User: The target is holo-[acyl-carrier-protein] synthase from Pseudomonadota.

Target sequence: MIIGIGTDIVKISRIHQALTRFGHRFAEKILTEYEMDRFKKHVQPARYLAKRFAVKEAFSKAMGTGIRSPVTWKNIGTTHYPSGAPRLDFSLTLQELVKSRGITHTHLTVTDEENMAIAFVILERD

Starting minibinder: DEELERILARLRDEIEEYRRENPGASSEMLDFLEYLSYFGGSNRELERRAEDFMSQMNDEDRRVFRRYFNRYMERLREYHRRQRQ

Here is the predicted structure of the unmutated complex.
Amino acid sequence: MIIGIGTDIVKISRIHQALTRFGHRFAEKILTEYEMDRFKKHVQPARYLAKRFAVKEAFSKAMGTGIRSPVTWKNIGTTHYPSGAPRLDFSLTLQELVKSRGITHTHLTVTDEENMAIAFVILERD
Amino acid sequence: DEELERILARLRDEIEEYRRENPGASSEMLDFLEYLSYFGGSNRELERRAEDFMSQMNDEDRRVFRRYFNRYMERLREYHRRQRQ
Repeated sequence: MIIGIGTDIVKISRIHQALTRFGHRFAEKILTEYEMDRFKKHVQPARYLAKRFAVKEAFSKAMGTGIRSPVTWKNIGTTHYPSGAPRLDFSLTLQELVKSRGITHTHLTVTDEENMAIAFVILERD
Repeated sequence: DEELERILARLRDEIEEYRRENPGASSEMLDFLEYLSYFGGSNRELERRAEDFMSQMNDEDRRVFRRYFNRYMERLREYHRRQRQ
């Protein structure tokens, strides 16, 4: 049973402008430690950050909470299956909330085209 | 749209003036306030993003942030109202 859906769209040029203005400090407020390590090595850091920001926002919408503890940017990560498909990666604190809500499956897709990044999250309960 | 760009520029100018007048002010709160001018979207989406930012602020910073954000939103609402006339 689907119990939550969220989507978000982010202009990559806006993220690029913020990175130009604030440097890595901007990214450090948003990205998990794992994501920050990837960001520092990424050939298109604004595109990477825009996609990760869209995921965090889409998840917060799917939860129905917005960003509020323990649903925080730092607690919501993206990693990948061996296939390369994206997957949500929660801190231990957030995982406890997810489990307490009865969420048994999460679905994530992320794409970018030209100046836009979009994320889509579905939350399921068996 | 030139009028919309002037509204965005005014927010940035107000932030700069606040920085000059309050050199001890939280850099994080000022950074979040300026970030709004880089994020687009509907008024509803801007309000939601502002709430996300404010959730990470102490009470004093949230009060200052809300004051500037409310001014910005007032200008956007008036701008949209005029376009419908």

All structures and binding outcomes here are computed predictions rather than measurements.

What happens when the first step changes the binder's glutamate 45 to arginine and arginine 48 to methionine?

Model: Predicted affinity falls. Both positions are on binder helix 3, where Glu45 forms a salt bridge with the target's Lys61, and Arg48 pairs with the target's Asp8 and Glu57. The variant has no reliable placement on the target, so its contacts are unknown. Reversing one charge and removing another probably spoils the match to this charged patch, though neither mutation can be blamed alone. The starting design remains the baseline.

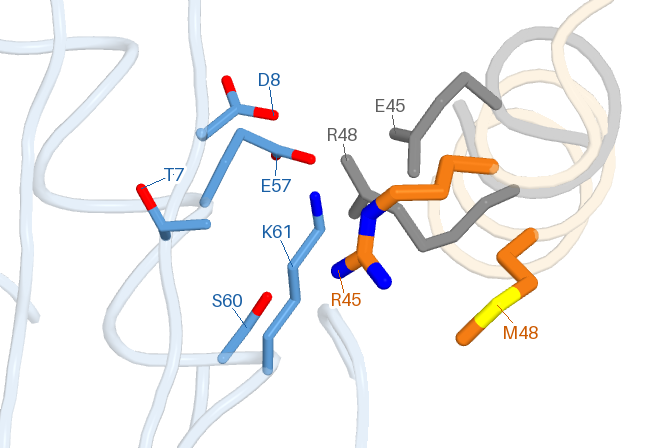
Glutamate 45 to arginine and arginine 48 to methionine, overlaid on the earlier pose, with old side chains gray, new ones orange, and target residues including Asp8, Glu57 and Lys61 blue. These views use one predicted model apiece and draw its polar contacts as dashes; the text counts only contacts that most of the models share.

User: What about glutamate 34 to aspartate?

Model: That is predicted to be damaging, so the baseline stands. Glu34, on binder helix 2, rests against the target's Arg21 and Phe22 and forms a salt bridge with that arginine. Aspartate keeps the charge but is one carbon shorter, and the modelled complex becomes uncertain. This suggests that reach matters here.

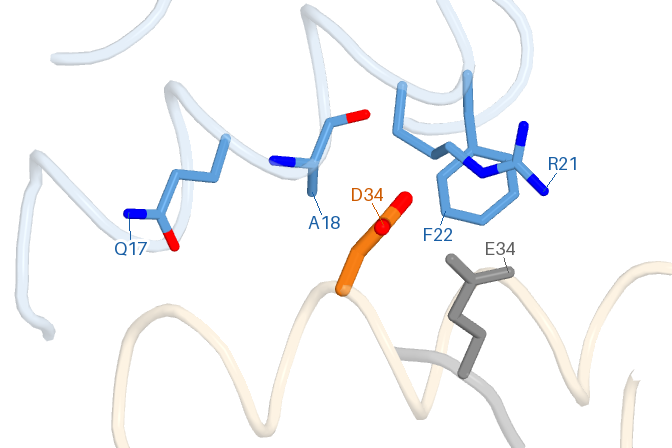
Glutamate 34 to aspartate, overlaid on the earlier pose near target Arg21 and Phe22.

User: And glutamate 34 to glutamine, together with tyrosine 35 to phenylalanine?

Model: Predicted affinity is about the same, and neither mutation is kept. Gln34 loses the salt bridge to target Arg21 but still lies against target Phe22. Next to it, Phe35 meets the target's Phe22 and Phe26 just as the tyrosine does. The charge and the hydroxyl both look dispensable, although new contacts, from binder Phe32 to target Lys29 and binder Asp52 to target Trp73, could be compensating.

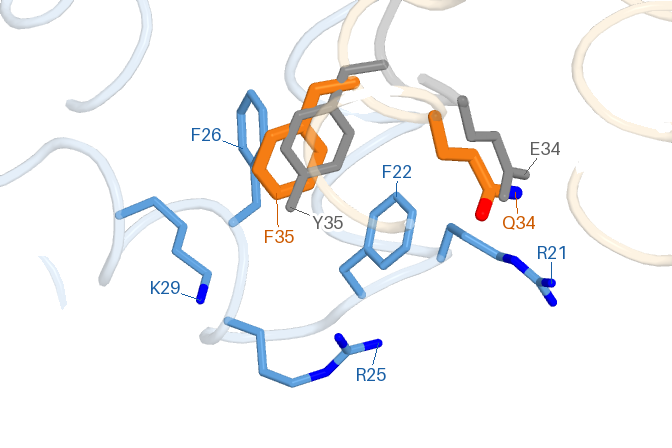
Glutamate 34 to glutamine and tyrosine 35 to phenylalanine, with target Arg21, Phe22 and Phe26.

User: How does the binder fare with tyrosine 38 to isoleucine and arginine 48 to glutamate?

Model: Its predicted affinity falls, and the pair is dropped. In the baseline, Tyr38 on helix 2 leans on the target's Gln17, while Arg48 pairs with the target's Asp8 and Glu57. No dependable arrangement emerges for the variant. Glutamate may be repelled by those two acids, and isoleucine may cover less surface than the ring, but this step cannot separate the effects.

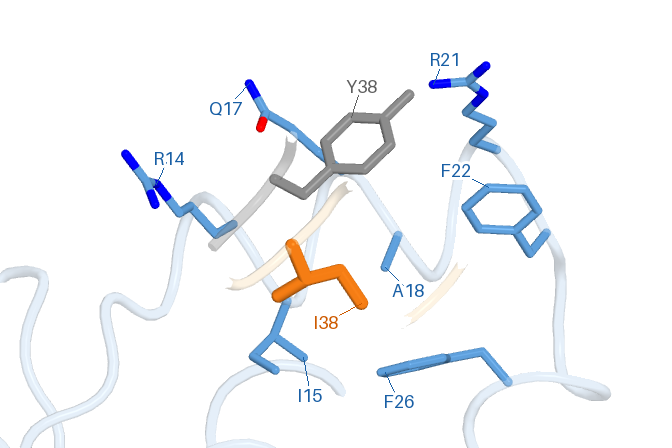
Tyrosine 38 to isoleucine, with target Gln17, Ala18 and Phe22.

User: What does arginine 12 to tryptophan do?

Model: It is predicted to be damaging, so Arg12 stays. This helix 1 residue has no consistent contact with the target, and the tryptophan variant cannot be placed with confidence. The contacts do not explain the loss.

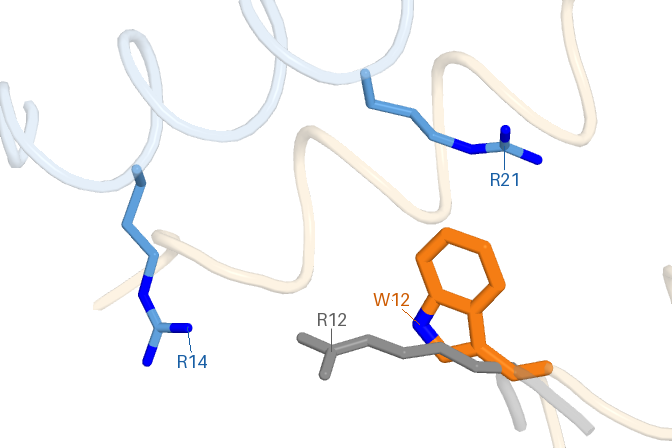
Arginine 12 to tryptophan, overlaid on the earlier pose with target Arg14 and Arg21.

User: And arginine 19 to isoleucine?

Model: Predicted affinity falls, leaving the baseline unchanged. Arg19, also on helix 1, sits near the target's Arg21, so removing its positive charge might be expected to ease repulsion. Instead the binder's position becomes uncertain, for reasons the contacts do not reveal.

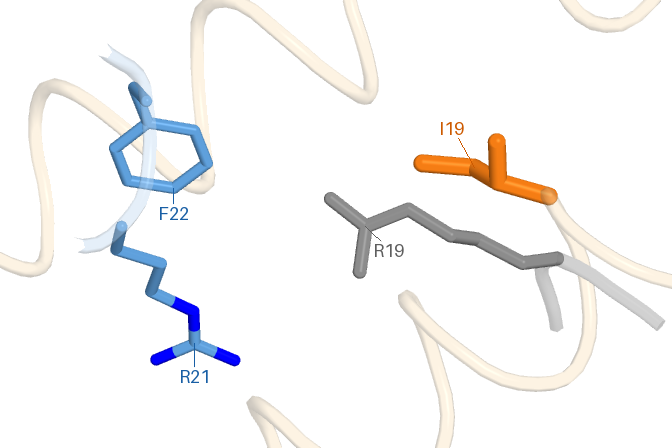
Arginine 19 to isoleucine, with target Arg21 and Phe22.

User: What comes of glutamate 34 to tyrosine?

Model: The mutation is predicted to be damaging and is set aside. Tyrosine cannot reproduce the salt bridge from Glu34 to target Arg21, and no clear binding mode is found. Since neutral glutamine is tolerated in the earlier pair, the likelier problem is fitting a bulky ring beside the target's Arg21 and Phe22.

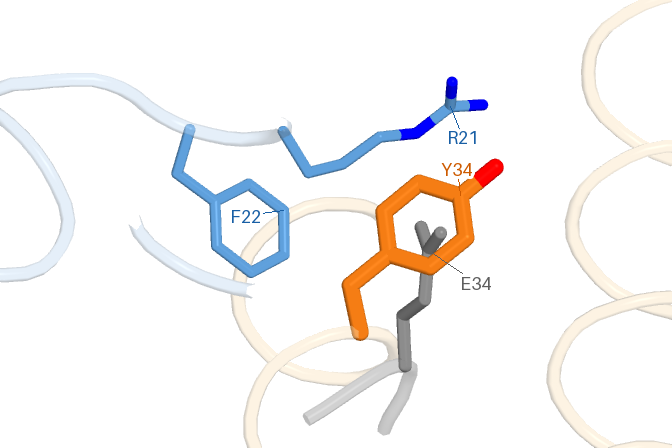
Glutamate 34 to tyrosine, with target Arg21 and Phe22.

User: What about phenylalanine 39 to leucine?

Model: Predicted affinity rises sharply, and this variant becomes the baseline. Phe39, on binder helix 2, contacts the target's Ile15, Phe26 and Phe53. Leucine gives up Ile15, keeps both phenylalanines and adds the target's Trp73. A smaller, more flexible hydrophobic side chain may settle better among these rings. Elsewhere, binder Glu5 gains a salt bridge to target Arg14 and binder Phe32 meets target Lys29, although binder Glu45 now lies near the like-charged target Glu57.

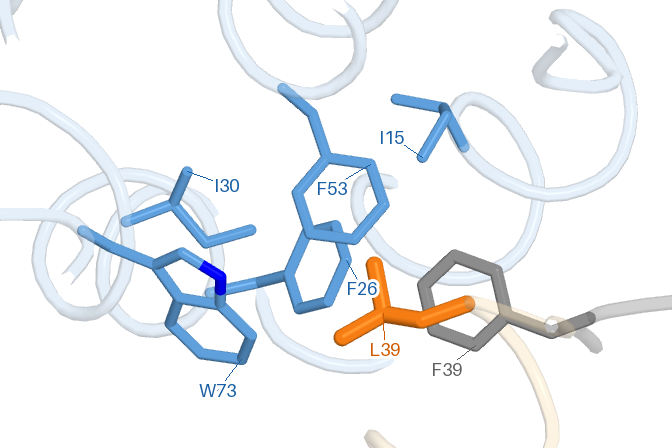
Phenylalanine 39 to leucine, with target Ile15, Phe26, Phe53 and Trp73.

User: From there, what does leucine 39 to threonine do?

Model: It is predicted to be severely damaging, so Leu39 stays. Leucine's fit against the target's Phe26, Phe53 and Trp73 gives way to a poorly defined complex. Threonine is shorter, polar and branched close to the backbone, which probably makes it a poor partner for that aromatic cluster.

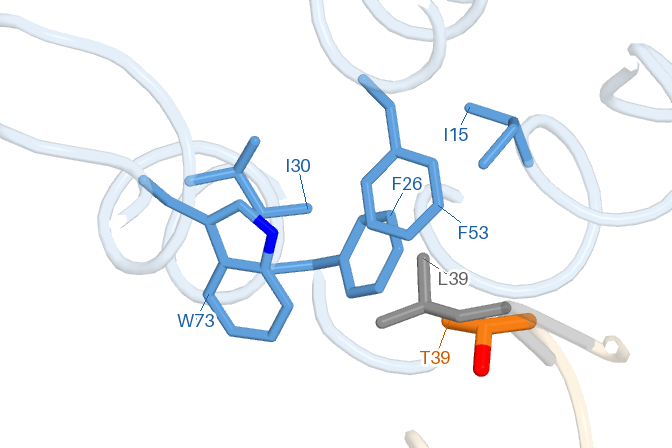
Leucine 39 to threonine, with target Phe26, Phe53 and Trp73.

User: How about aspartate 31 to phenylalanine?

Model: Predicted affinity falls steeply, and the baseline holds. Asp31, on binder helix 2, touches the target's Phe22 and forms a salt bridge with its Arg25. The variant's contacts cannot be read reliably. Despite the aromatic neighbor, a large nonpolar ring seems ill suited to a spot beside a charged arginine.

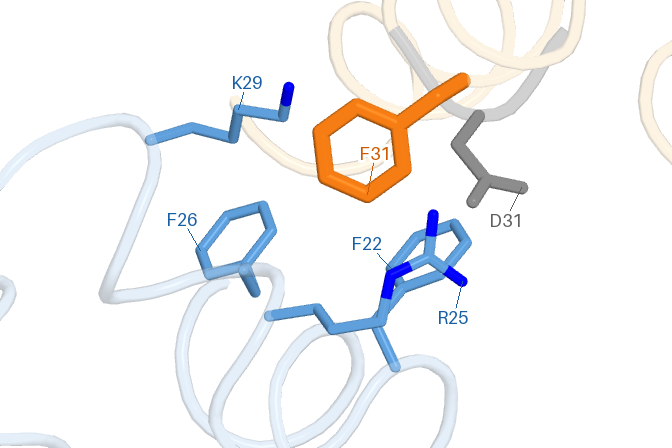
Aspartate 31 to phenylalanine, with target Phe22, Arg25, Phe26 and Lys29.

User: Suppose a step combines leucine 8 to histidine with aspartate 31 to glutamine?

Model: The pair is predicted to be tolerated, with no clear gain, and is not carried forward. Gln31 loses the salt bridge to target Arg25 and only grazes Phe22, and the bridge from binder Glu28 to target Lys29 also goes. On helix 1, however, His8 hydrogen bonds to target Arg14, which Leu8 merely brushes, and the backbone of binder Ser37 bonds to the same arginine. Gains and losses may cancel, so glutamine alone is not shown to be harmless.

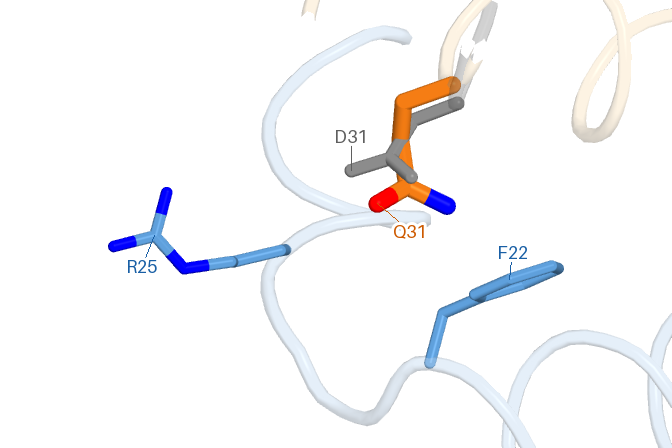
Aspartate 31 to glutamine, with target Phe22 and Arg25.

User: And aspartate 31 to isoleucine?

Model: This is predicted to be very damaging, and Asp31 is retained. Isoleucine cannot pair with target Arg25 as aspartate does, and the binder finds no convincing position. Taken with phenylalanine and glutamine, it suggests that this site prefers a polar side chain.

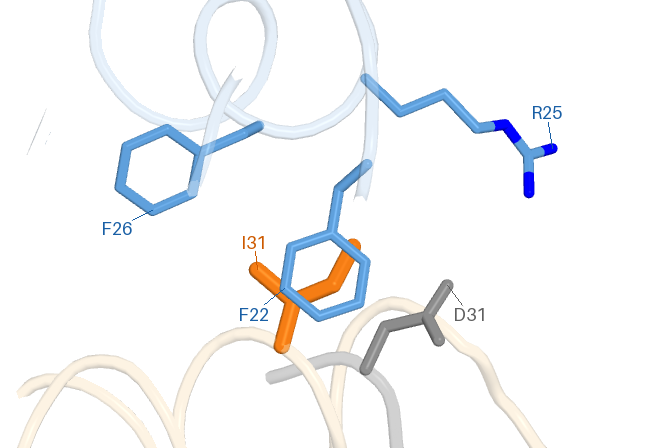
Aspartate 31 to isoleucine, with target Phe22, Arg25 and Phe26.

User: What happens with glutamate 34 to tyrosine plus leucine 39 to isoleucine?

Model: Predicted affinity falls a long way, so both are discarded. The baseline has Glu34 against the target's Arg21 and Phe22 and Leu39 in the aromatic cluster, while the variant's interface is unresolved. Isoleucine branches nearer the backbone than leucine and may fit less well, but Tyr34 is already unfavorable alone, so isoleucine's share is unknown.

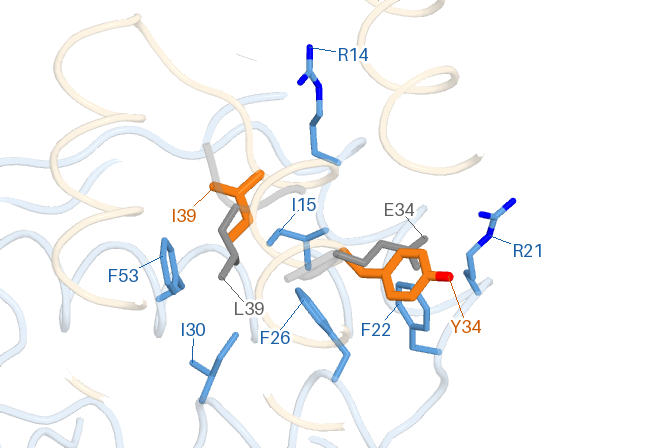
Glutamate 34 to tyrosine and leucine 39 to isoleucine, with target Arg21, Phe22, Phe26 and Phe53.

User: What does phenylalanine 32 to asparagine do?

Model: It is predicted to be advantageous, and Asn32 joins Leu39 in the baseline. Phe32, on binder helix 2, lies against the target's Lys29 and Trp73. Asparagine instead hydrogen bonds to Lys29, and the binder's own Phe53 takes up contact with Trp73. The lysine thus gains a polar partner while the tryptophan still has a ring beside it. That may outweigh two losses: the contact from binder Arg49 to target Ile67, and the hydrogen bond from binder Asp52 to the backbone of target Ser69.

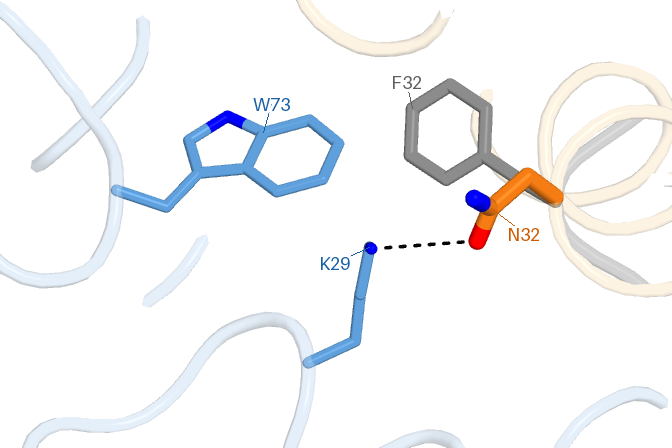
Phenylalanine 32 to asparagine, with target Lys29 and Trp73.

User: How about glutamate 45 to glutamine with aspartate 52 to phenylalanine?

Model: Predicted affinity rises, and both helix 3 mutations enter the baseline. Glu45 has a salt bridge to target Lys61 but sits close to the target's acidic Asp8 and Glu57. Neutral glutamine hydrogen bonds to both acids and still rests on Lys61, plausibly relieving repulsion. Phe52 keeps the aspartate's contact with target Ile67 and extends to target Thr72, offering that loop more nonpolar surface. Either mutation, or both, could account for the gain.

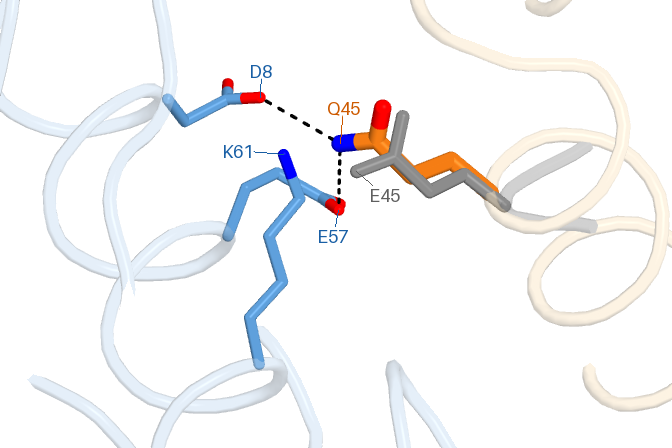
Glutamate 45 to glutamine, with target Asp8, Glu57 and Lys61.

User: And arginine 49 to proline?

Model: That is predicted to be highly damaging, so Arg49 remains. From helix 3, the arginine lies along the target's Phe53 and Trp73 and forms a salt bridge with its Glu57. Proline keeps only Trp73. Nearby, binder Gln45 loses target Glu57 and Lys61, and binder Phe52 loses target Ile67. Proline lacks the backbone hydrogen that a helix relies on, so distortion may spread the harm. New contacts elsewhere, such as binder Glu5 with target Lys11, do not make up for it.

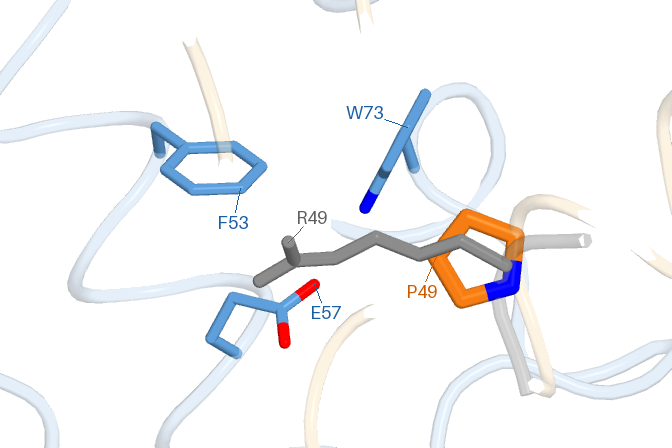
Arginine 49 to proline, with target Phe53, Glu57 and Trp73.

User: What about glutamate 34 to glutamine on its own?

Model: Predicted affinity holds roughly steady, and the baseline keeps Glu34. Glutamine gives up the salt bridge to target Arg21 while staying against target Phe22. Since aspartate and tyrosine both fare worse, size and shape appear to matter more here than charge.

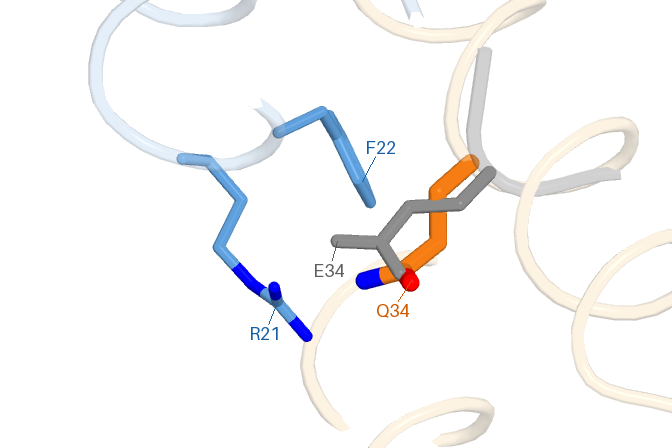
Glutamate 34 to glutamine, with target Arg21 and Phe22.

User: Which design comes out best overall?

Model: The best carries phenylalanine 32 to asparagine, phenylalanine 39 to leucine, glutamate 45 to glutamine and aspartate 52 to phenylalanine. Its predicted affinity is far above that of the start, and its interface is modelled with confidence.

Its sequence is: DEELERILARLRDEIEEYRRENPGASSEMLDNLEYLSYLGGSNRQLERRAEFFMSQMNDEDRRVFRRYFNRYMERLREYHRRQRQ

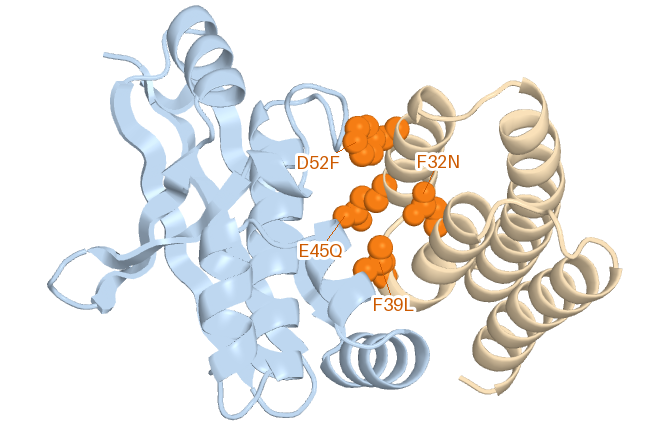
The whole final complex, with the target pale blue, the binder pale orange and side chains that differ from the start as orange spheres.

User: So what does this target want from a binder?

Model: The predictions favor a hydrophobic center with polar partners around it, carried mainly by helices 2 and 3. On helix 2, leucine at 39 suits the target's Phe26, Phe53 and Trp73 much better than phenylalanine or threonine does, while binder Tyr35 and Tyr38 cover target Phe22. Around these, the favored choices are a polar residue such as aspartate at 31 facing target Arg25, asparagine at 32 for target Lys29, and glutamate or glutamine at 34.

On helix 3, they favor Arg49, which spans the target's aromatic rings and Glu57. They also favor, as a pair, neutral Gln45 among the target's mixed charges and Phe52 against its Ile67 and Thr72.

The predictions argue against hydrophobic residues at 31, shorter or bulkier ones at 34, and proline at 49. Charge reversals at 45 and 48 look unfavorable too, though each appears only alongside another mutation. Binder Arg12 and Arg19 also do better than the hydrophobic replacements tried, even though their contacts give no reason why.